Design review of a nanobody against the Bacillus probable tautomerase YusQ

The site on YusQ, a probable tautomerase from Bacillus, posed the problem of gripping a largely polar surface. Its helices and loops presented charged and hydrogen-bonding side chains, which are costly to strip of water, alongside a few hydrophobic ones. Nothing was tested at the bench, and all structures and changes in binding described here were computed.

Target sequence: MPFVQIHLRSGRSEVWLQKLSRTIHQSMIEEINVPEDDYFQVIRQYEKSEFFYDPFYLQVERTDELIYIHFTLKQSRTTEQKKALYRSIASRIHSELGVRKEDVFIMLAGNQDEDWSFGNGRAQMIE

Starting nanobody: EVQLVESGGGLVQPGGSLRLSCAASGFTFSYHFMYWVRQAPGKGLEWVSEISQGGRWKKYPDSVKGRFTISRDNAKNTLYLQMNSLRPEDTAVYYCAKFAFYPGGGERLYRGQGTLVTVSS

The predicted pose of the binder on its target:
């Protein structure tokens, strides 16, 4: 049931962005048991005047290549699963796409089964 | 050191089949999109197929769609290309490949030494 929102600066090709999306999804499949077809994401690209970050907060150096990844997912994963997800995403994005691990910024927001409608005005997860 | 070693090429008659293999080492194979590319005599490189990290997404140009199938075995670090209904125009050196992306937007195709496929009567 995850929904992923990806925010980054403009300038990457469509091919690169597709690989980014599929790379994140592969980490979710392997580390938090997301089904392969449970694939819901958006990517928003920003100009410099719309994209802000602190370059050193918590001793992590960041650049304009920073990627914000926001997850909304069912509150059922353990701390260990979440930590594994963070490591996997950073490692895969670095290896496949050449982004520094310091530029991979992840936030998780948990919710419940009743908080989803997948269409038709229905709450499929509690029906 | 990254290594991609192709095998399985040879001489085959039109309409025949071949299966190419690529043994990968020196990197985390399962983290990467993998590709087959080919180069016919006197021509540039042509994309033949693409496969995602887990094998879910596959892509082919129209010239090979329906005849070629890419697959991977991540436990064995091996990439495959099944080629069916081969035609003389499929004659080429076939390369297993991956991309490397660098900070600042640089990208490069890394490929092996290739394996020759000849389709001829």
């Amino acid at each position: 049931m995850p929904f992923v929102q990806i925010h980054l600066r403009s300038g990457r090709s469509e091919v690169w962005l597709q690989k980014l999306s599929r790379t994140i999804h592969q980490s979710m499949i392997e580390e938090i048991n997301v089904p392969e077809d449970d694939y819901f994401q958006v990517i928003r690209q920003y100009e410099k005047s719309e994209f802000f970050y602190d370059p050193f907060y918590l001793q992590v150096e960041r650049t304009d290549e920073l990627i914000y990844i926001h997850f909304t997912l069912k509150q059922s994963r353990t701390t260990e699963q979440k930590k594994a997800l963070y490591r996997s995403i950073a490692s895969r994005i670095h290896s496949e796409l050449g982004v520094r691990k310091e530029d991979v910024f992840i936030m998780l927001a948990g919710n419940q089964d009743e908080d989803w409608s997948f269409g038709n005005g229905r709450a499929q997860m509690i029906e | 050191e990254v290594q991609l070693v192709e095998s399985g090429g040879g001489l085959v008659q039109p309409g025949g089949s071949l299966r190419l293999s690529c043994a990968a080492s020196g990197f985390t194979f399962s983290y990467h999109f993998m590709y087959w590319v080919r180069q016919a005599p006197g021509k540039g490189l042509e994309w033949v197929s693409e496969i995602s990290q887990g094998g879910r997404w596959k892509k082919y140009p129209d010239s090979v769609k329906g005849r070629f199938t890419i697959s991977r075995d991540n436990a064995k670090n091996t990439l495959y290309l099944q080629m069916n209904s081969l035609r003389p125009e499929d004659t080429a050196v076939y390369y297993c490949a991956k991309f490397a992306f660098y900070p600042g937007g640089g990208e490069r195709l890394y490929r092996g030494q290739g394996t020759l496929v000849t389709v001829s009567s």

Residues are numbered sequentially along each chain, without an antibody scheme. All substitutions were in the nanobody. Each mutant was compared with the parent sequence, meaning the best design up to that point.

The first mutant was G54P/G105A. In CDR2, G54 grazed target Q26, while G105 in CDR3 had no lasting contact. Given these substitutions, the mutant was expected to fall short of the parent sequence in binding. It could not be placed reliably on the target. Either replacement may have restricted a loop shape that glycine allowed.

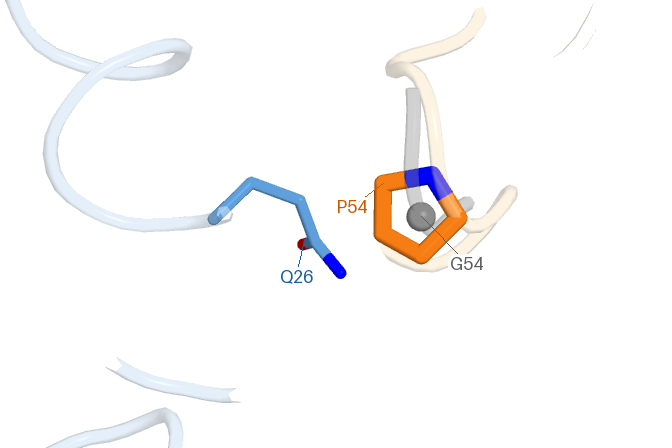
G54P beside target Q26, with the old side chain in gray, the new one in orange and the target in blue. Each close-up shows one of several predicted models, with close polar atoms joined by dashes; the text goes by what most predictions agree on, which may be fewer bonds.

F33V/F101L shrank two aromatic residues. F33 in CDR1 lay against target K19, R22 and E96, and F101 in CDR3 against target W16, E96 and L97. The mutant's predicted binding underperformed the parent sequence by a wide margin, and no dependable binding geometry emerged. The smaller side chains probably left gaps against the helices, though the loss could not be assigned to either one.

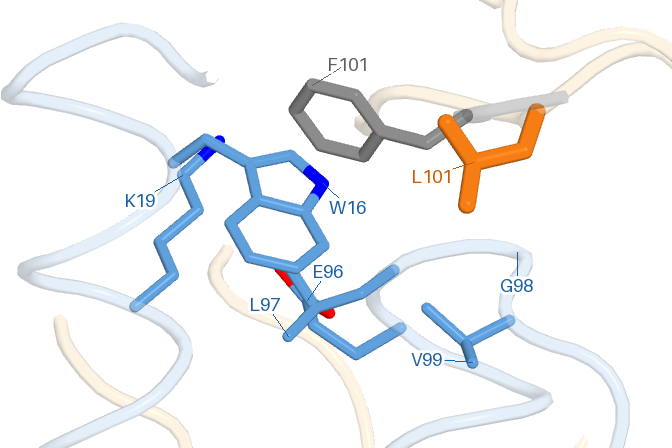
F101L overlaid on the earlier design's pose, near target W16, K19, E96 and L97.

Y31N/F99Y changed a CDR1 tyrosine resting on target S91, R92 and S95, and a CDR3 phenylalanine that just reached target K19. Should the pair be adopted, the prediction ran, the target would be held more weakly. The new contacts were uncertain, but loss of the ring at position 31 was a plausible cause.

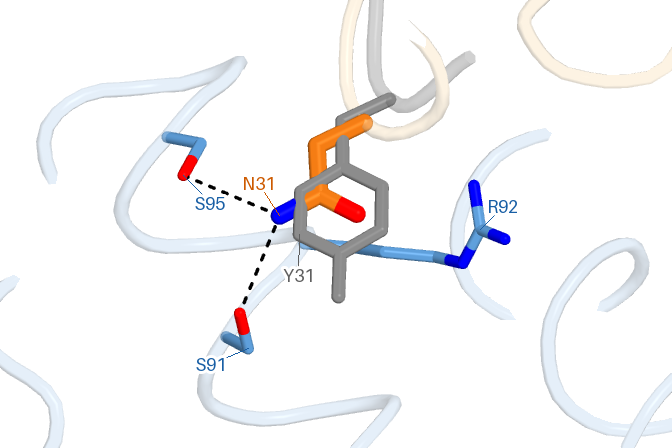
Y31N beside target S91, R92 and S95.

Y31T/Q53Y replaced the same tyrosine along with Q53 in CDR2, which hydrogen-bonded to target T23. With these substitutions, modelled binding weakened. The complex was too uncertain to interpret, although threonine would cover less of the helix and tyrosine might not reproduce the glutamine's hydrogen bond.

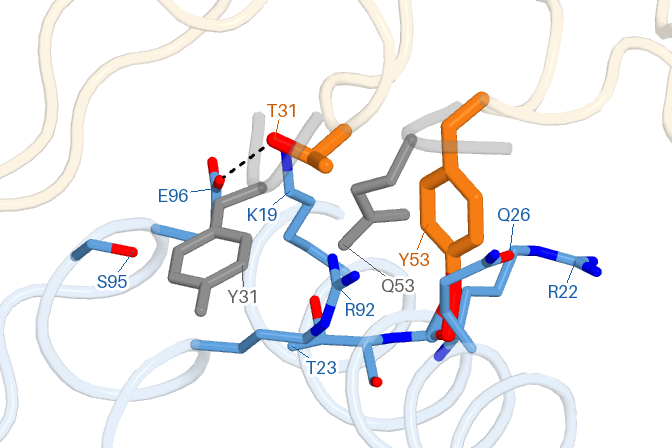
Y31T/Q53Y with target T23, Q26, R92, S95 and neighbouring residues.

Y31Q changed only the tyrosine lying across target S91, R92 and S95. It rendered the nanobody a less potent binder in the prediction. No reliable placement resulted, but this time the loss belonged to position 31 alone, suggesting that a flexible amide was a poor substitute for a flat ring.

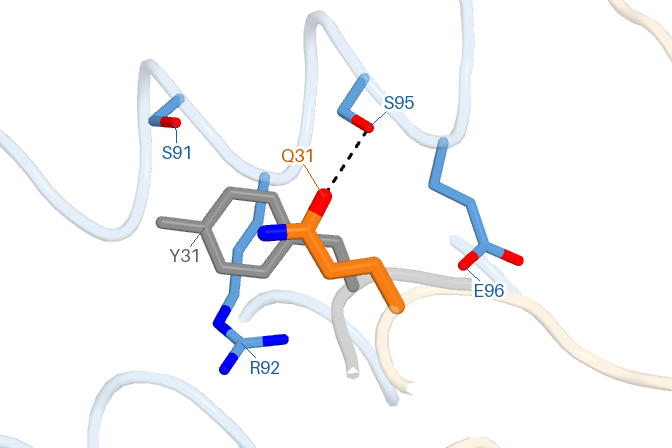
Y31Q beside target S91, R92, S95 and E96.

F33R/Q53H exchanged the ring against target K19, R22 and E96, and the amide bonded to target T23. Computed binding, given this pair, dropped sharply. There was no trustworthy structure to inspect, but arginine at position 33 may have been repelled by the target's K19 and R22. The histidine could also have contributed.

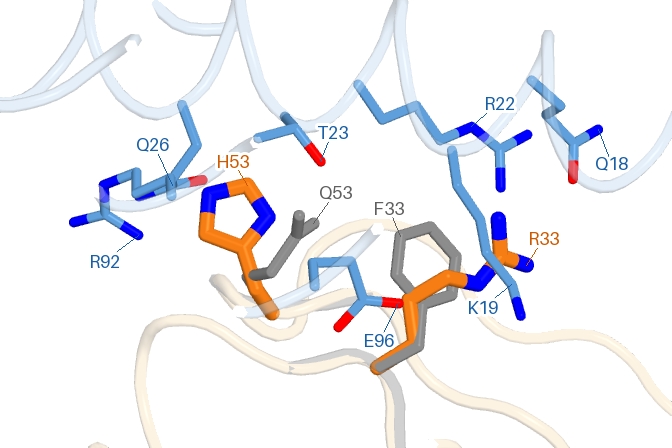
F33R/Q53H overlaid on the earlier design's pose, near target K19, R22, T23 and E96.

R56F replaced a CDR2 arginine that lay against target E36 and D37 and formed a salt bridge with E36. The mutant was expected to surpass the parent sequence in binding, and R56F was carried forward. The phenylalanine settled against target I29 and E36. Elsewhere, binder Q53 gained a hydrogen bond to target E96 as binder H32 lost one. Exposed salt bridges often contribute little because water competes for both charges, so covering the isoleucine was probably worth more.

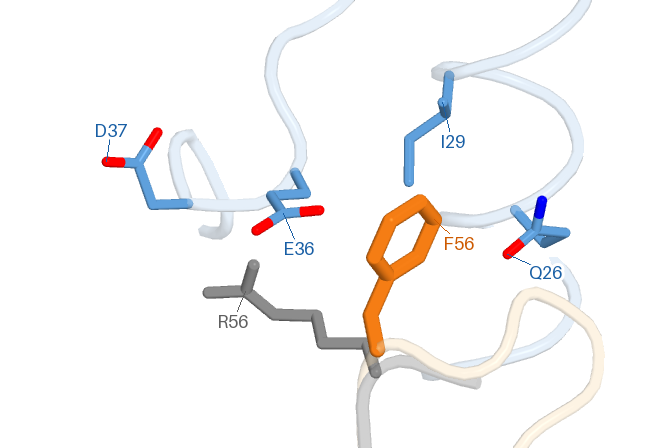
R56F among target Q26, I29, E36 and D37.

Y31N was next made alone on this background, removing the ring from target S91, R92 and S95. Its predicted binding underperformed the parent sequence. The asparagine hydrogen-bonded to target S91 and still touched R92 and S95, but the added bond apparently did not repay the loss of aromatic surface.

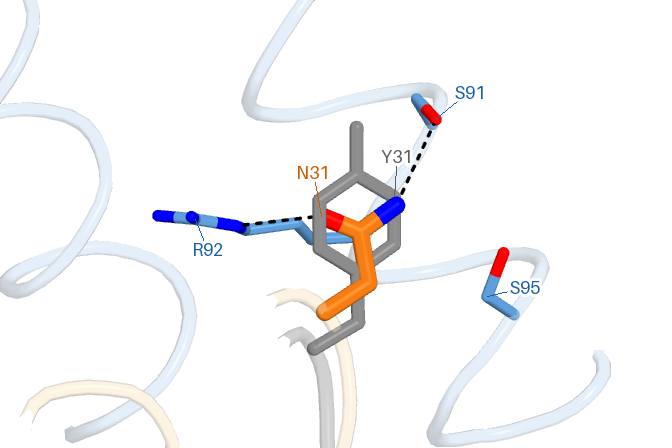
Y31N with target S91, R92 and S95.

G54N/G104Y replaced two glycines. The backbone of G54 now hydrogen-bonded to target Q26, and G104 in CDR3 brushed target E65. Were both adopted, the target was expected to be held more weakly. N54 hydrogen-bonded to target Q26 and E36, Y104 leaned on target E65, and binder Y102 gained a backbone hydrogen bond to target R12. These added contacts did not explain the decline, which may have reflected loop strain.

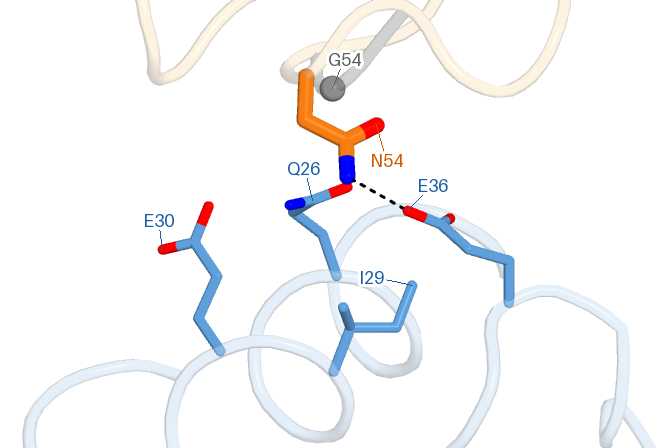
G54N among target Q26, I29, E30 and E36.

F101K/G105D put two charges into CDR3, where F101 sat against target W16, K19 and L97 and G105 skimmed target R12. With this pair, predicted binding weakened greatly, and the nanobody had no well-defined position. As with the mutant containing F101L, losing the ring from a hydrophobic patch was the likely cause, although neither mutant isolated it.

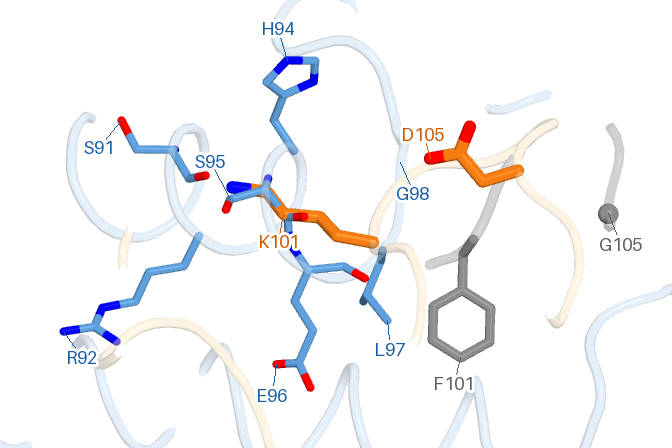
F101K/G105D overlaid on the earlier design's pose, with target S95, E96, L97 and G98.

A100Q/P103R also altered CDR3, where A100 had no persistent contact and P103 lightly touched target G98. The pair rendered the nanobody a more potent binder in the model, and both were kept. Binder Q100 hydrogen-bonded to the backbone of target S95, and binder G104 gained a backbone hydrogen bond to target E65. Binder R103 lay against target R100 despite their like charges. The new bonds may have outweighed that repulsion, but the substitutions were not tested separately.

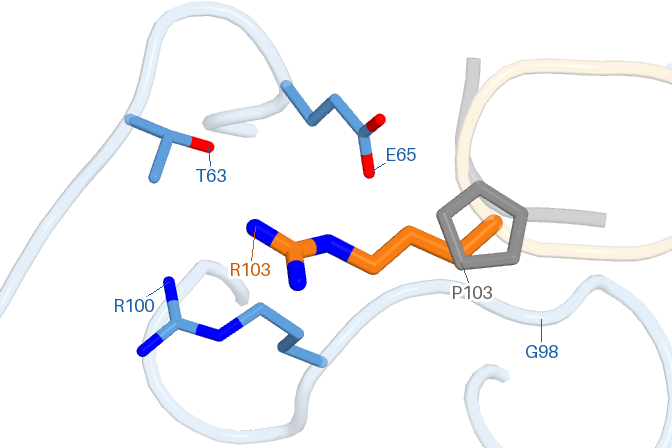
P103R among target T63, E65, G98 and R100.

Y31F/H32A changed adjacent CDR1 residues. Y31 covered target S91, R92 and S95, while H32 touched target S95 and E96 and hydrogen-bonded to S95. Predicted binding, given both substitutions, rose, and the mutant became the parent sequence. F31 kept the tyrosine's contacts and added target E96, which A32 scarcely reached. Target E96 lost its hydrogen bonds to binder F33 and Q53 but formed a salt bridge with binder K98. The smaller residue may have made room for that pairing.

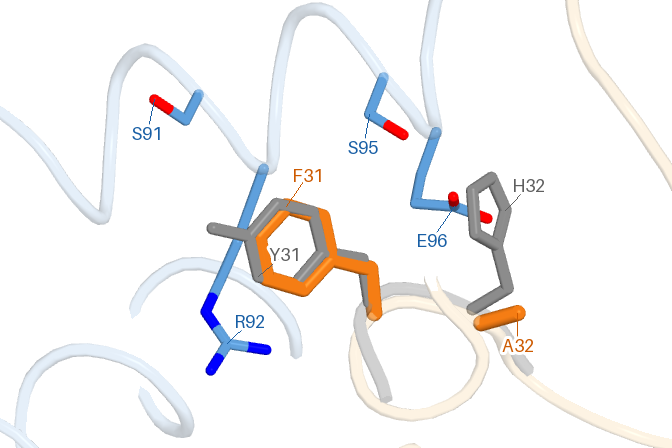
Y31F/H32A beside target S91, R92, S95 and E96.

Y35S/Q53Y replaced Y35, hydrogen-bonded to target K19, and Q53, which bonded to target T23 and touched Q26. Given these changes, the mutant was expected to fall far short of the parent sequence in binding. Its contacts could not be established, but it may have lost both polar anchors on the same helix.

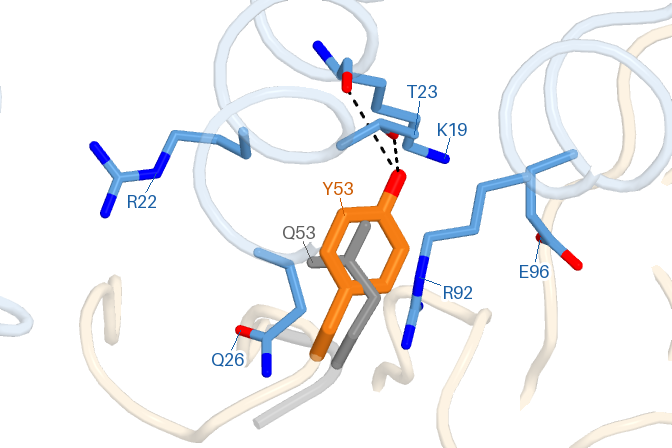
Q53Y near target K19, R22, T23 and Q26.

A32H restored histidine where alanine had made only glancing contact with target E96. This mutant's computed binding underperformed the parent sequence. The histidine's bond to target S95 returned, as did those from binder F33 and Q53 to target E96, but E96 lost its salt bridge with binder K98 and its contact with binder F31. Alanine therefore helped in its own right on this background, probably through the arrangement it permitted around the glutamate.

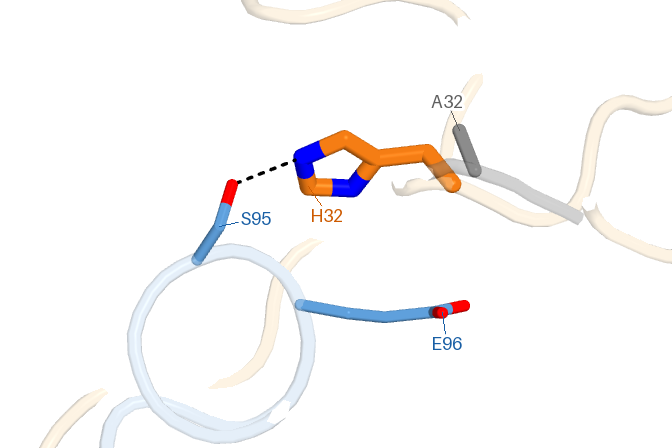
A32H beside target S95 and E96.

G54N alone replaced the glycine whose backbone bonded to target Q26. Should it be adopted, the model indicated, the target would be held more weakly. The asparagine touched and hydrogen-bonded to Q26, but binder S30 lost its backbone hydrogen bond to target R92. Every mutant lacking G54 had fared worse, consistent with a turn best suited to glycine.

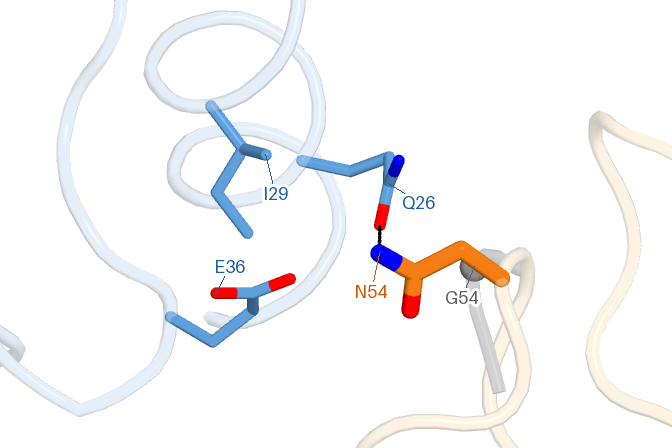
G54N beside target Q26, I29 and E36.

The best design overall carried Y31F/H32A/R56F/A100Q/P103R. It was predicted to bind far better than the starting nanobody, with moderate confidence in the modelled interface.

Its sequence: EVQLVESGGGLVQPGGSLRLSCAASGFTFSFAFMYWVRQAPGKGLEWVSEISQGGFWKKYPDSVKGRFTISRDNAKNTLYLQMNSLRPEDTAVYYCAKFQFYRGGGERLYRGQGTLVTVSS

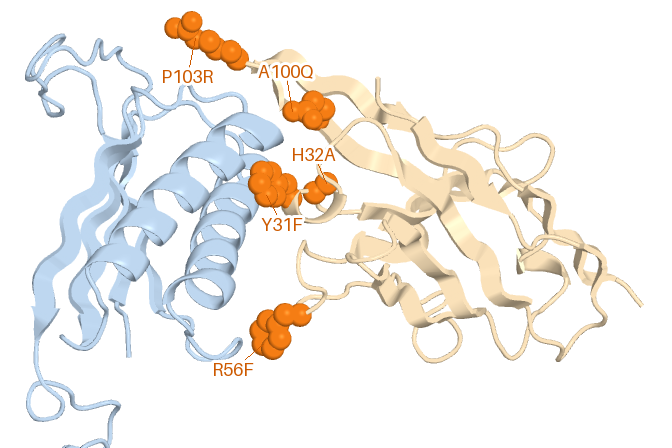
The whole final complex, with the target in pale blue, the binder in pale orange and side chains that differ from the start as orange spheres.

The predictions favored aromatic faces laid against this polar site. Binder position 31 did best with a ring against target S91, R92 and S95, and position 56 with phenylalanine rather than arginine. F33 against target K19 and R22, and F101 against target W16 and L97, appeared central, though each was changed only in pairs. Binder W57 covered target R22, H25 and Y39 but was never varied.

Around those rings, the favored design kept binder positions 32 and 54 small. It made hydrogen bonds through Y35, Q53 and Q100, and salt bridges from K98 to target E96 and from R103 to target E65. The predictions argued against shrinking or charging the central aromatics, replacing G54, or giving up Y35 and Q53 together. Extra hydrogen bonds did not raise predicted binding when they came at the cost of the ring at position 31 or the small residues at 32 and 54.